Side-chain changes in a nanobody against a PemK/MazF family toxin

The target, a type II toxin-antitoxin system PemK/MazF family toxin from Cyanophyceae: MSEMIKFLSYGDIVLVALPSNQPQGHEQEGKKPAIIVGIPKGVTRYPLILLAPLTSKIGKWALENPLMYPKLSPRVDALPQESVVLLDQIRAVDVKRVISYLGSLTSNEYELIQNGLSKIFNINGA

The starting nanobody: QVQLVESGGGLVQAGGSLRLSCAASGFTFPILEMRWYRQAPGKEREWVAAIYGLNGNTYYADSVKGRFTISRDNAKNTVYLQMNSLKPEDTAVYYCNVLVRLSVFDTEDYWGQGTQVTVSA

Predicted starting complex, target first:
């Protein structure tokens, strides 16, 4: 297991360098804040983590689907603007793409994300 | 017992340099970030610099960028702040701060006692 993994946990808010895709679709790219939503355990082939990007560009699409787009309140030194988590854009990235630590969610805040994840992955018949 | 001990403060002329040290001991949890803060008389404590445990990346407040350098010696479990081109506005008590992860959703800050830096005109 990569030594870098011990510094990360699900629920961390991090700045990441998201790769450009070809063909380019609607996926987030560039340096974005993101929530770590998964860290593979045990012996793994590559040091990958799962994350969901954040955006402060909140439209009606987010307000009408709060399970897919959980809202996070502003917080000092991490998320100065109200933001939503883009659970429909979960992706695996190498830990080397993590740039900086912005903070960590509380368990109550992460529960919103867990609820959405259960729905997306159809866990517990969601 | 968790301890943070700052040293290296003092009186220096404007344009001079100082190097602050913070020796950390007693930590049994991963250190997520090591930071320096400062507080001038009558002002709120302000963040100065940080070093991220994951990758060693460093970050600075705009007011010190280019003049201050944070670094870490993992063998000595010590963080440093090299302060160059000091200005009277840098006069403050400087505090070492360490953020640790106690559990998945539980992080805790630890603070040193502070070290005085005084920059004379």
């Amino acid at each position: 297991m990569s030594e870098m993994i011990k510094f990360l946990s699900y629920g961390d808010i991090v700045l990441v360098a998201l790769p450009s895709n070809q063909p380019q679709g609607h996926e987030q790219e560039g340096k974005k804040p993101a929530i770590i939503v998964g860290i593979p355990k045990g012996v793994t082939r590559y040091p990958l983590i799962l994350l969901a990007p954040l955006t402060s560009k909140i439209g009606k699409w987010a307000l009408e689907n709060p399970l897919m787009y959980p809202k996070l309140s502003p917080r000092v030194d991490a998320l100065p603007q109200e933001s939503v988590v883009l659970l429909d854009q979960i992706r695996a990235v190498d830990v080397k793409r993590v740039i900086s630590y912005l903070g960590s969610l509380t368990s109550n805040e992460y529960e919103l994300i867990q609820n959405g994840l259960s729905k997306i992955f159809n866990i517990n018949g969601a | 017992q968790v301890q943070l001990v700052e040293s290296g403060g003092g009186l220096v002329q404007a344009g001079g340099s100082l190097r602050l040290s913070c020796a950390a001991s007693g930590f049994t949890f991963p250190i997520l970030e090591m930071r320096w803060y400062r507080q001038a008389p009558g002002k709120e404590r302000e963040w100065v610099a940080a070093i991220y445990g994951l990758n060693g990346n460093t970050y600075y407040a705009d007011s010190v960028k280019g003049r201050f350098t944070i670094s870490r010696d993992n063998a000595k479990n010590t963080v440093y702040l090299q302060m160059n081109s000091l200005k009277p506005e840098d006069t403050a008590v400087y505090y070492c701060n360490v953020l640790v992860r106690l559990s998945v959703f539980d992080t805790e800050d630890y603070w040193g006692q502070g070290t005085q830096v005084t920059v004379s005109a």

The site on the toxin takes in a helix bearing Met4, Lys6 and Phe7, the stretch from Leu8 to Asp12, and a segment from Val95 to Tyr110 that includes the Ile99–Tyr101 strand. Numbering is sequential along each chain, not by an antibody scheme. All structures and binding changes here are a model's predictions, not observations. Each mutant is made from, and compared with, the best nanobody so far, the incumbent.

We begin with Asn55→Tyr in CDR2, where the asparagine hydrogen-bonds to the backbone of toxin Val98 and Ile99. Predicted affinity decreases, and the model finds no reliable pose. A bulky ring probably cannot replace a small amide so close to the main chain.

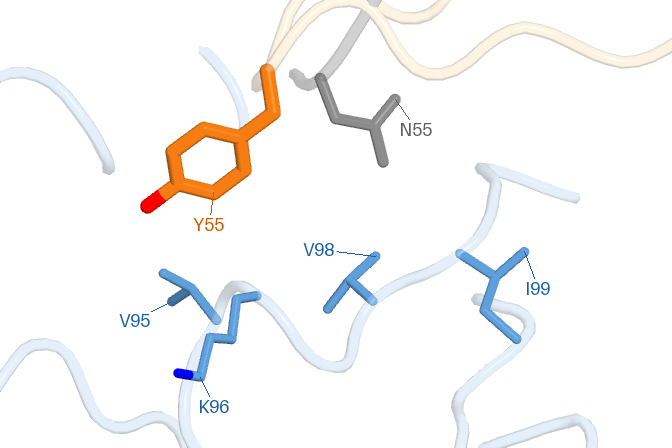
Asn55→Tyr near toxin Val98 and Ile99, with the old side chain gray, the new one orange and toxin residues blue. Only one of the repeated predictions is pictured each time, with dashes for its possible hydrogen bonds; only those that persist from model to model count as bonds in the text.

The next mutant combines Tyr52→Phe, Leu54→Phe and Phe105→Leu. Tyr52 lies along toxin Val98–Tyr101, Leu54 against toxin Met4, Phe7, Leu8 and Val98, and CDR3's Phe105 against toxin Tyr10, Thr106, Ser107 and Tyr110. It is a poorer predicted binder. Phe52 keeps its partners and Phe54 adds toxin Val95, while Leu105 gains toxin Gly11 but loses Thr106 and Ser107. Leucine may cover that patch less well, though its effect is not isolated.

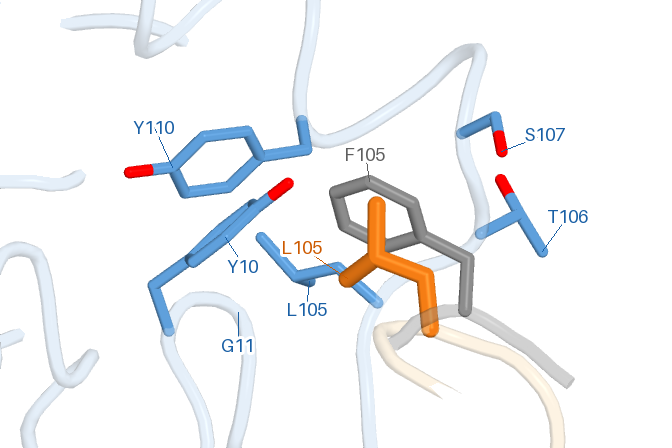
Phe105→Leu among toxin Tyr10, Gly11, Thr106, Ser107 and Tyr110.

Tyr59→Thr, Val104→Thr and Thr107→Arg come together. Tyr59 bonds to the toxin's Ile99 backbone and rests on its Ser100, Val104 touches toxin Tyr10, and Thr107 grazes toxin Tyr101 and Ser104. Predicted affinity increases, and this becomes the incumbent. Thr104 adds a backbone hydrogen bond to toxin Ser9, and Arg107 settles against toxin Ser104. These gains may outweigh Thr59's lost bond and Phe105's lost contact with toxin Thr106.

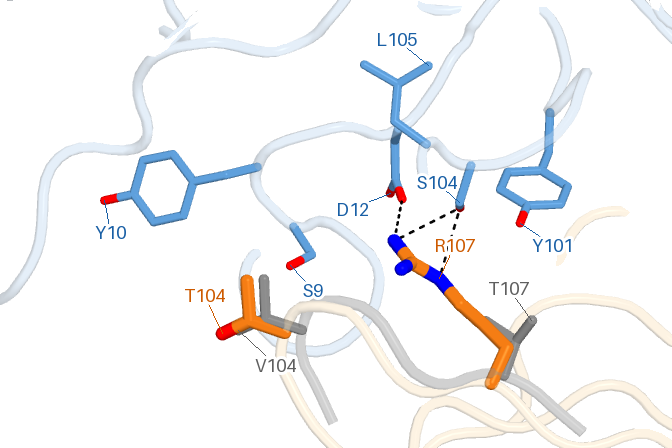
Thr107→Arg and Val104→Thr near toxin Ser9, Tyr10, Asp12 and Ser104.

Asn55→Tyr, Asn57→Tyr and Arg107→Tyr replace both asparagines bonded to the toxin's Val98–Ile99 backbone and the arginine on its Ser104. This is a much poorer predicted binder, with no dependable pose. Tyr55 was already unfavorable alone, and removing the neighboring amide may compound the loss.

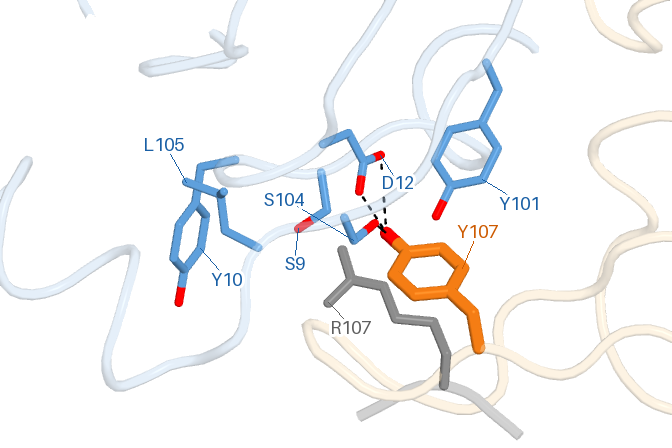
Arg107→Tyr near toxin Asp12, Tyr101 and Ser104.

Pro30→Ile and Glu33→Ile alter CDR1 residues that brush toxin Lys6 and Tyr101, respectively, while Tyr52→Leu changes the ring along toxin Val98–Tyr101. Predicted affinity decreases sharply. Without a trustworthy pose, the contacts cannot say which substitution is responsible.

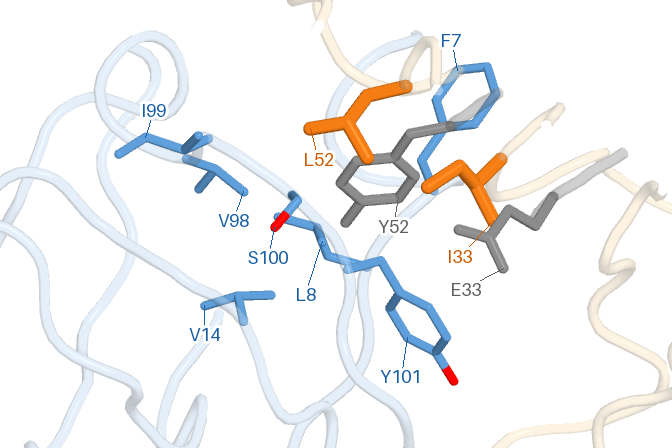
Tyr52→Leu and Glu33→Ile beside toxin Val98 to Tyr101.

Tyr52→Leu returns with Leu99→Tyr and Asp109→Asn. Leu99 leans on toxin Tyr101, and Asp109 has no regular partner. The mutant is a better predicted binder and takes over as incumbent. Tyr99 now meets toxin Tyr101, Leu52 lets go of toxin Ile99, and Asn109 stays free. The CDR2 asparagines also leave toxin Ile99: Asn55 gains a bond to the backbone of toxin Val95, and Asn57 to that of Lys96 and Val98. The smaller leucine may let the loop reseat, and the new ring may pack better.

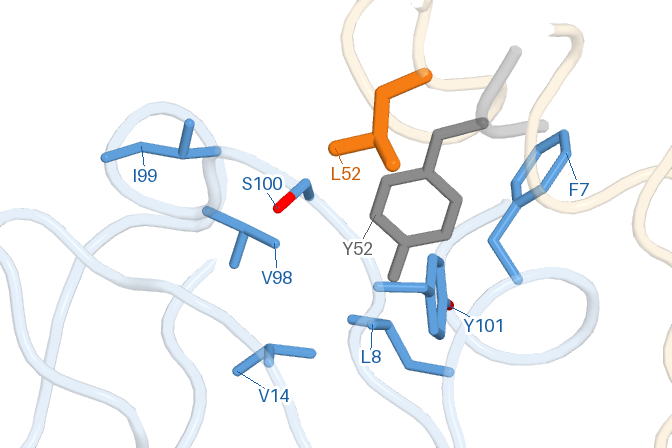
Tyr52→Leu beside toxin Val98, Ser100 and Tyr101.

Next are Leu52→Tyr, Gly53→Asn and Arg101→Pro. Leu52 touches toxin Val98, Ser100 and Tyr101, and Gly53 skims toxin Phe7. Arg101 bonds to the toxin's Phe7 backbone, lies on its Leu8 and Ser9, and pairs with its Asp12. Predicted affinity decreases greatly, and no convincing pose emerges. Proline offers neither arginine's charge nor its hydrogen-bond donors, a plausible cause among the three.

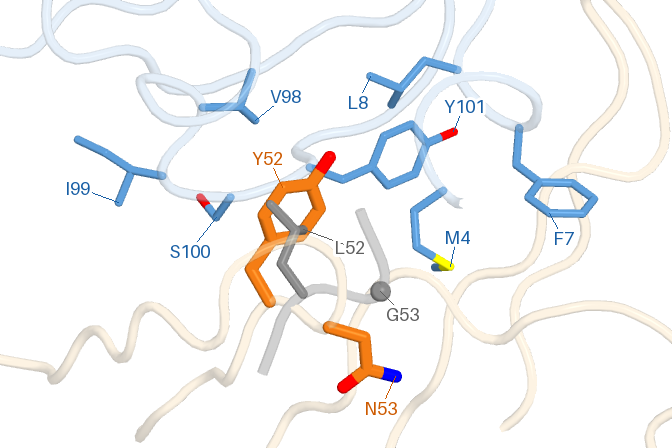
Leu52→Tyr and Gly53→Asn near toxin Phe7, Val98 and Tyr101.

Another mutant pairs Leu52→Tyr, on the same toxin strand, with Arg35→Gln, whose arginine only just reaches toxin Tyr101. It is a far poorer predicted binder, with an uncertain pose. Tyr52 was tolerated at the start, so perhaps it no longer fits the reseated loop, or Arg35 matters more than its light contact suggests.

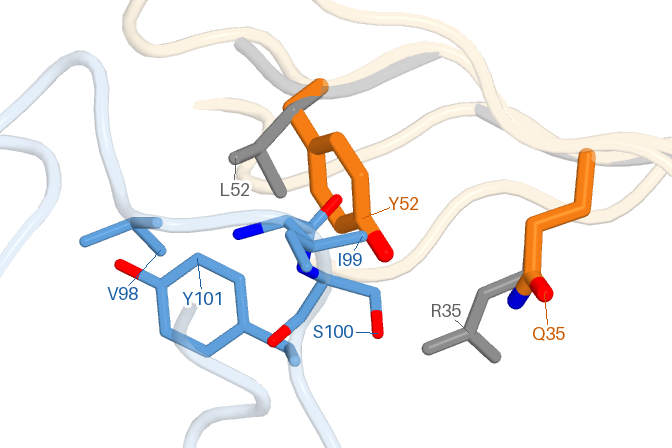
Leu52→Tyr and Arg35→Gln laid onto the earlier pose, beside toxin Val98 to Tyr101.

Pro30→Ile is now tried alone, with the proline resting on toxin Lys6. Predicted affinity increases, giving a new incumbent. Ile30 reaches both toxin Lys6 and Phe7, probably covering more of the helix's nonpolar surface. Arg101 gains a bond to the toxin's Lys6 backbone and loses its packing on Leu8. With Ile30 and Leu52 both accepted, suspicion for their earlier joint setback falls on Glu33→Ile, although the backgrounds differ.

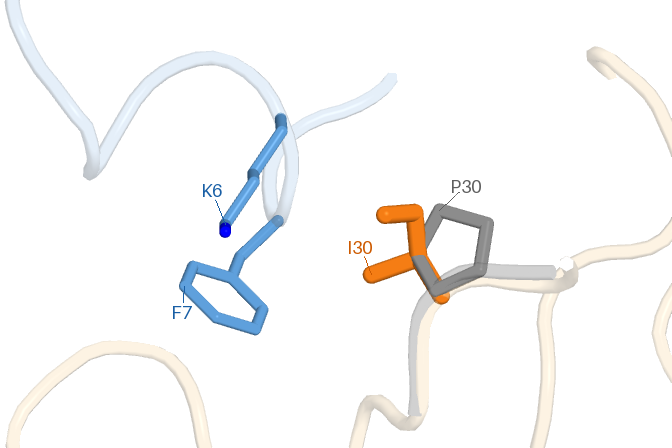
Pro30→Ile beside toxin Lys6 and Phe7.

Leu54→Lys and Tyr99→His change the leucine nestled among toxin Met4, Phe7, Leu8, Val95 and Val98, and the ring on toxin Tyr101. The result is a much poorer predicted binder that the model cannot place with confidence. A charge in that hydrophobic cluster is probably costly, and histidine may contribute too.

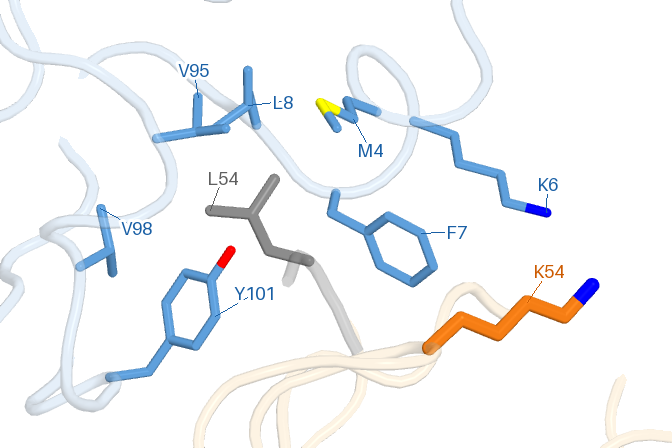
Leu54→Lys laid onto the earlier pose, among toxin Met4, Phe7, Leu8, Val95 and Val98.

Leu52→Ile comes with Arg107→Thr. Here Leu52 spans toxin Val98–Tyr101, while Arg107 touches toxin Ser104 and forms a salt bridge with its Asp12. Predicted affinity decreases. Ile52 retains only toxin Ser100 and Tyr101, and Thr107 hydrogen-bonds to toxin Tyr101 instead. Leu54 and Arg101 also lose contacts, while Thr104 and Phe105 pick up toxin Tyr10. Reduced strand coverage and the missing salt bridge could each be responsible.

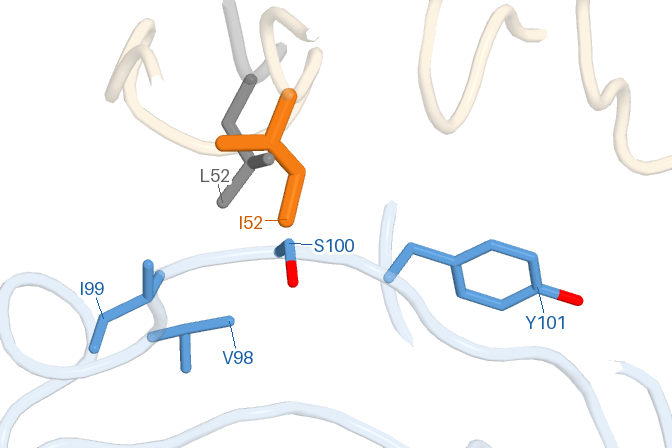
Leu52→Ile beside toxin Val98 to Tyr101.

In Phe29→Ser with Gly53→Arg, the phenylalanine has no lasting toxin contact and the glycine scarcely meets toxin Phe7. This is a better predicted binder and is carried forward. Arg53 lies against toxin Phe7, and Asn55 gains contact with toxin Lys96. Arginine's long chain and cationic tip both suit an aromatic ring, though Ser29, still off the interface, could act indirectly.

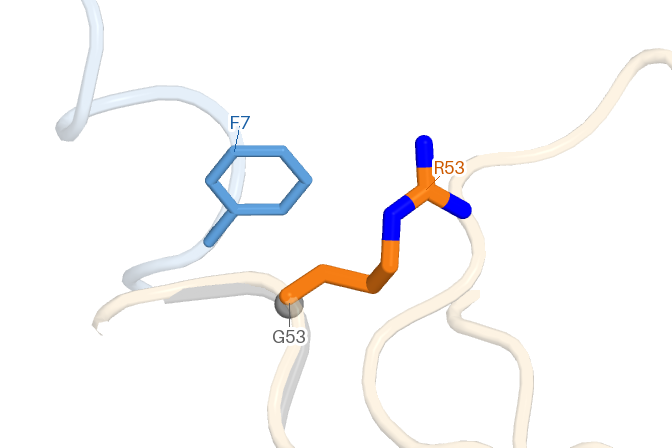
Gly53→Arg beside toxin Phe7.

Arg101→Trp and Phe105→Ala replace an arginine that bonds to the toxin's Lys6 and Leu8 backbone and touches its Ser9, and a ring on toxin Thr106, Ser107 and Tyr110. Predicted affinity decreases steeply, leaving the pose unresolved. CDR3 probably loses both a polar anchor and a broad packing surface.

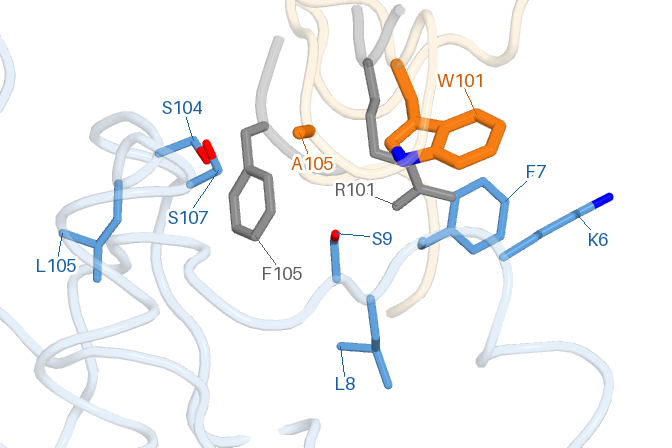
Phe105→Ala and Arg101→Trp laid onto the earlier pose, near toxin Lys6, Leu8, Ser9 and Ser107.

Tyr99→Leu restores the original residue opposite toxin Tyr101. The mutant is a far poorer predicted binder. Leucine still touches that ring, but Glu33 and Arg101 lose bonds to the backbone of toxin Tyr101 and Lys6, respectively. Arg101's renewed salt bridge with toxin Asp12 and Arg107's contact with toxin Tyr101 do not compensate. This isolates Tyr99 as important, perhaps because ring-to-ring packing steadies the surrounding contacts.

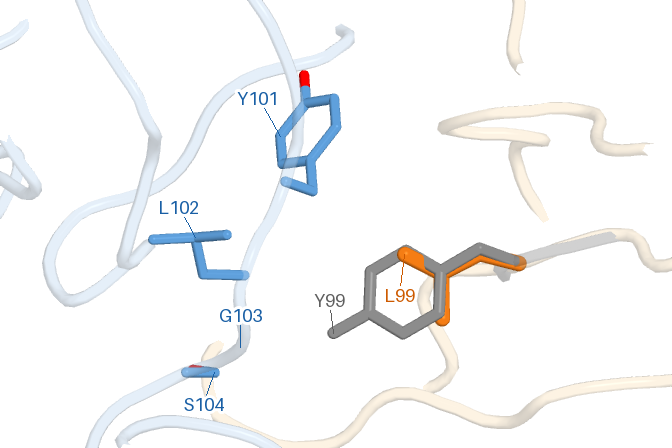
Tyr99→Leu near toxin Tyr101 to Ser104.

Asn57→Asp changes an amide bonded to the backbone of toxin Lys96 and Val98. Predicted affinity decreases by a wide margin, and no credible pose remains. Aspartate is similar in shape but cannot donate a hydrogen bond, and its charge would likely repel backbone carbonyls.

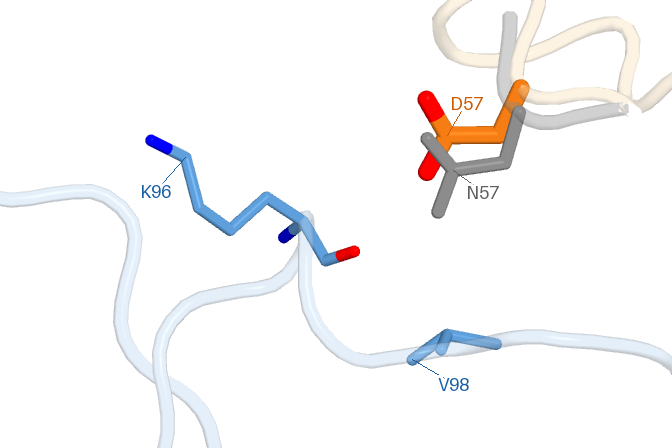
Asn57→Asp laid onto the earlier pose, beside toxin Lys96 and Val98.

Met34→Glu, Thr59→Ile and Glu108→Ala follow. Only Thr59 touches the toxin, lightly, at Ile99. Predicted affinity is essentially unchanged, so the incumbent stays. Ile59 sits more fully on toxin Ile99, apparently to little benefit, and the other two remain out of contact.

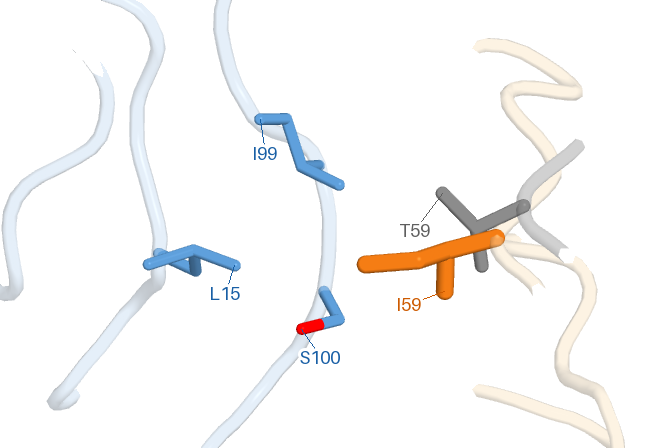
Thr59→Ile near toxin Leu15, Ile99 and Ser100.

Thr59→Ile, at that same light contact, is also paired with Asp106→Gly, whose aspartate has no steady partner. Predicted binding is about level, and the incumbent is retained. Ile59 again meets toxin Ile99, and Glu33 gains a hydrogen bond to toxin Ser100, suggesting that extra contact at this edge adds little.

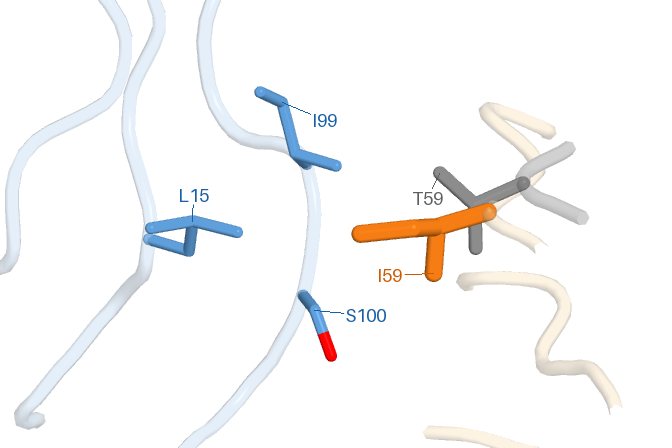
Thr59→Ile beside toxin Ile99 and Ser100.

The best design overall carries Phe29→Ser, Pro30→Ile, Tyr52→Leu, Gly53→Arg, Tyr59→Thr, Leu99→Tyr, Val104→Thr, Thr107→Arg and Asp109→Asn. It is a far better predicted binder than the start, with a confidently modelled interface.

Its sequence: QVQLVESGGGLVQAGGSLRLSCAASGFTSIILEMRWYRQAPGKEREWVAAILRLNGNTTYADSVKGRFTISRDNAKNTVYLQMNSLKPEDTAVYYCNVYVRLSTFDRENYWGQGTQVTVSA

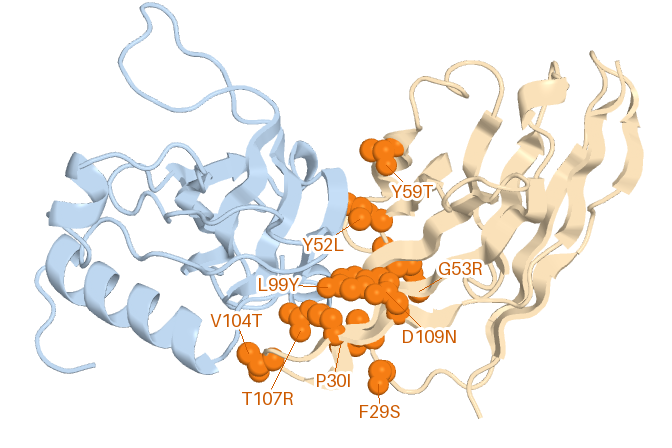
The final complex, toxin pale blue and nanobody pale orange, with side chains that differ from the start as orange spheres.

The predictions favor a binder that covers the toxin's hydrophobic surface around Phe7 and Val98, here with Ile30, Leu32, Leu52, Leu54 and the long chain of Arg53. They favor small neutral amides at nanobody positions 55 and 57 for the toxin's Val95–Val98 backbone. Toxin Tyr101 is best met by a tyrosine at position 99, with the nanobody's Glu33 and Arg35 bonding to its backbone. In CDR3, the preferred design keeps Arg101 for the toxin's Lys6–Leu8 backbone, Arg107 for toxin Asp12, and Phe105 against toxin Tyr110.

The clearest things to avoid in the nanobody, each tested alone, are tyrosine at 55, aspartate at 57 and a return to leucine at 99. A charge at 54, a nonpolar residue at 33, and the loss of Arg35, Arg101, Phe105 or Arg107 also look unfavorable in the predictions, but were seen only alongside other substitutions.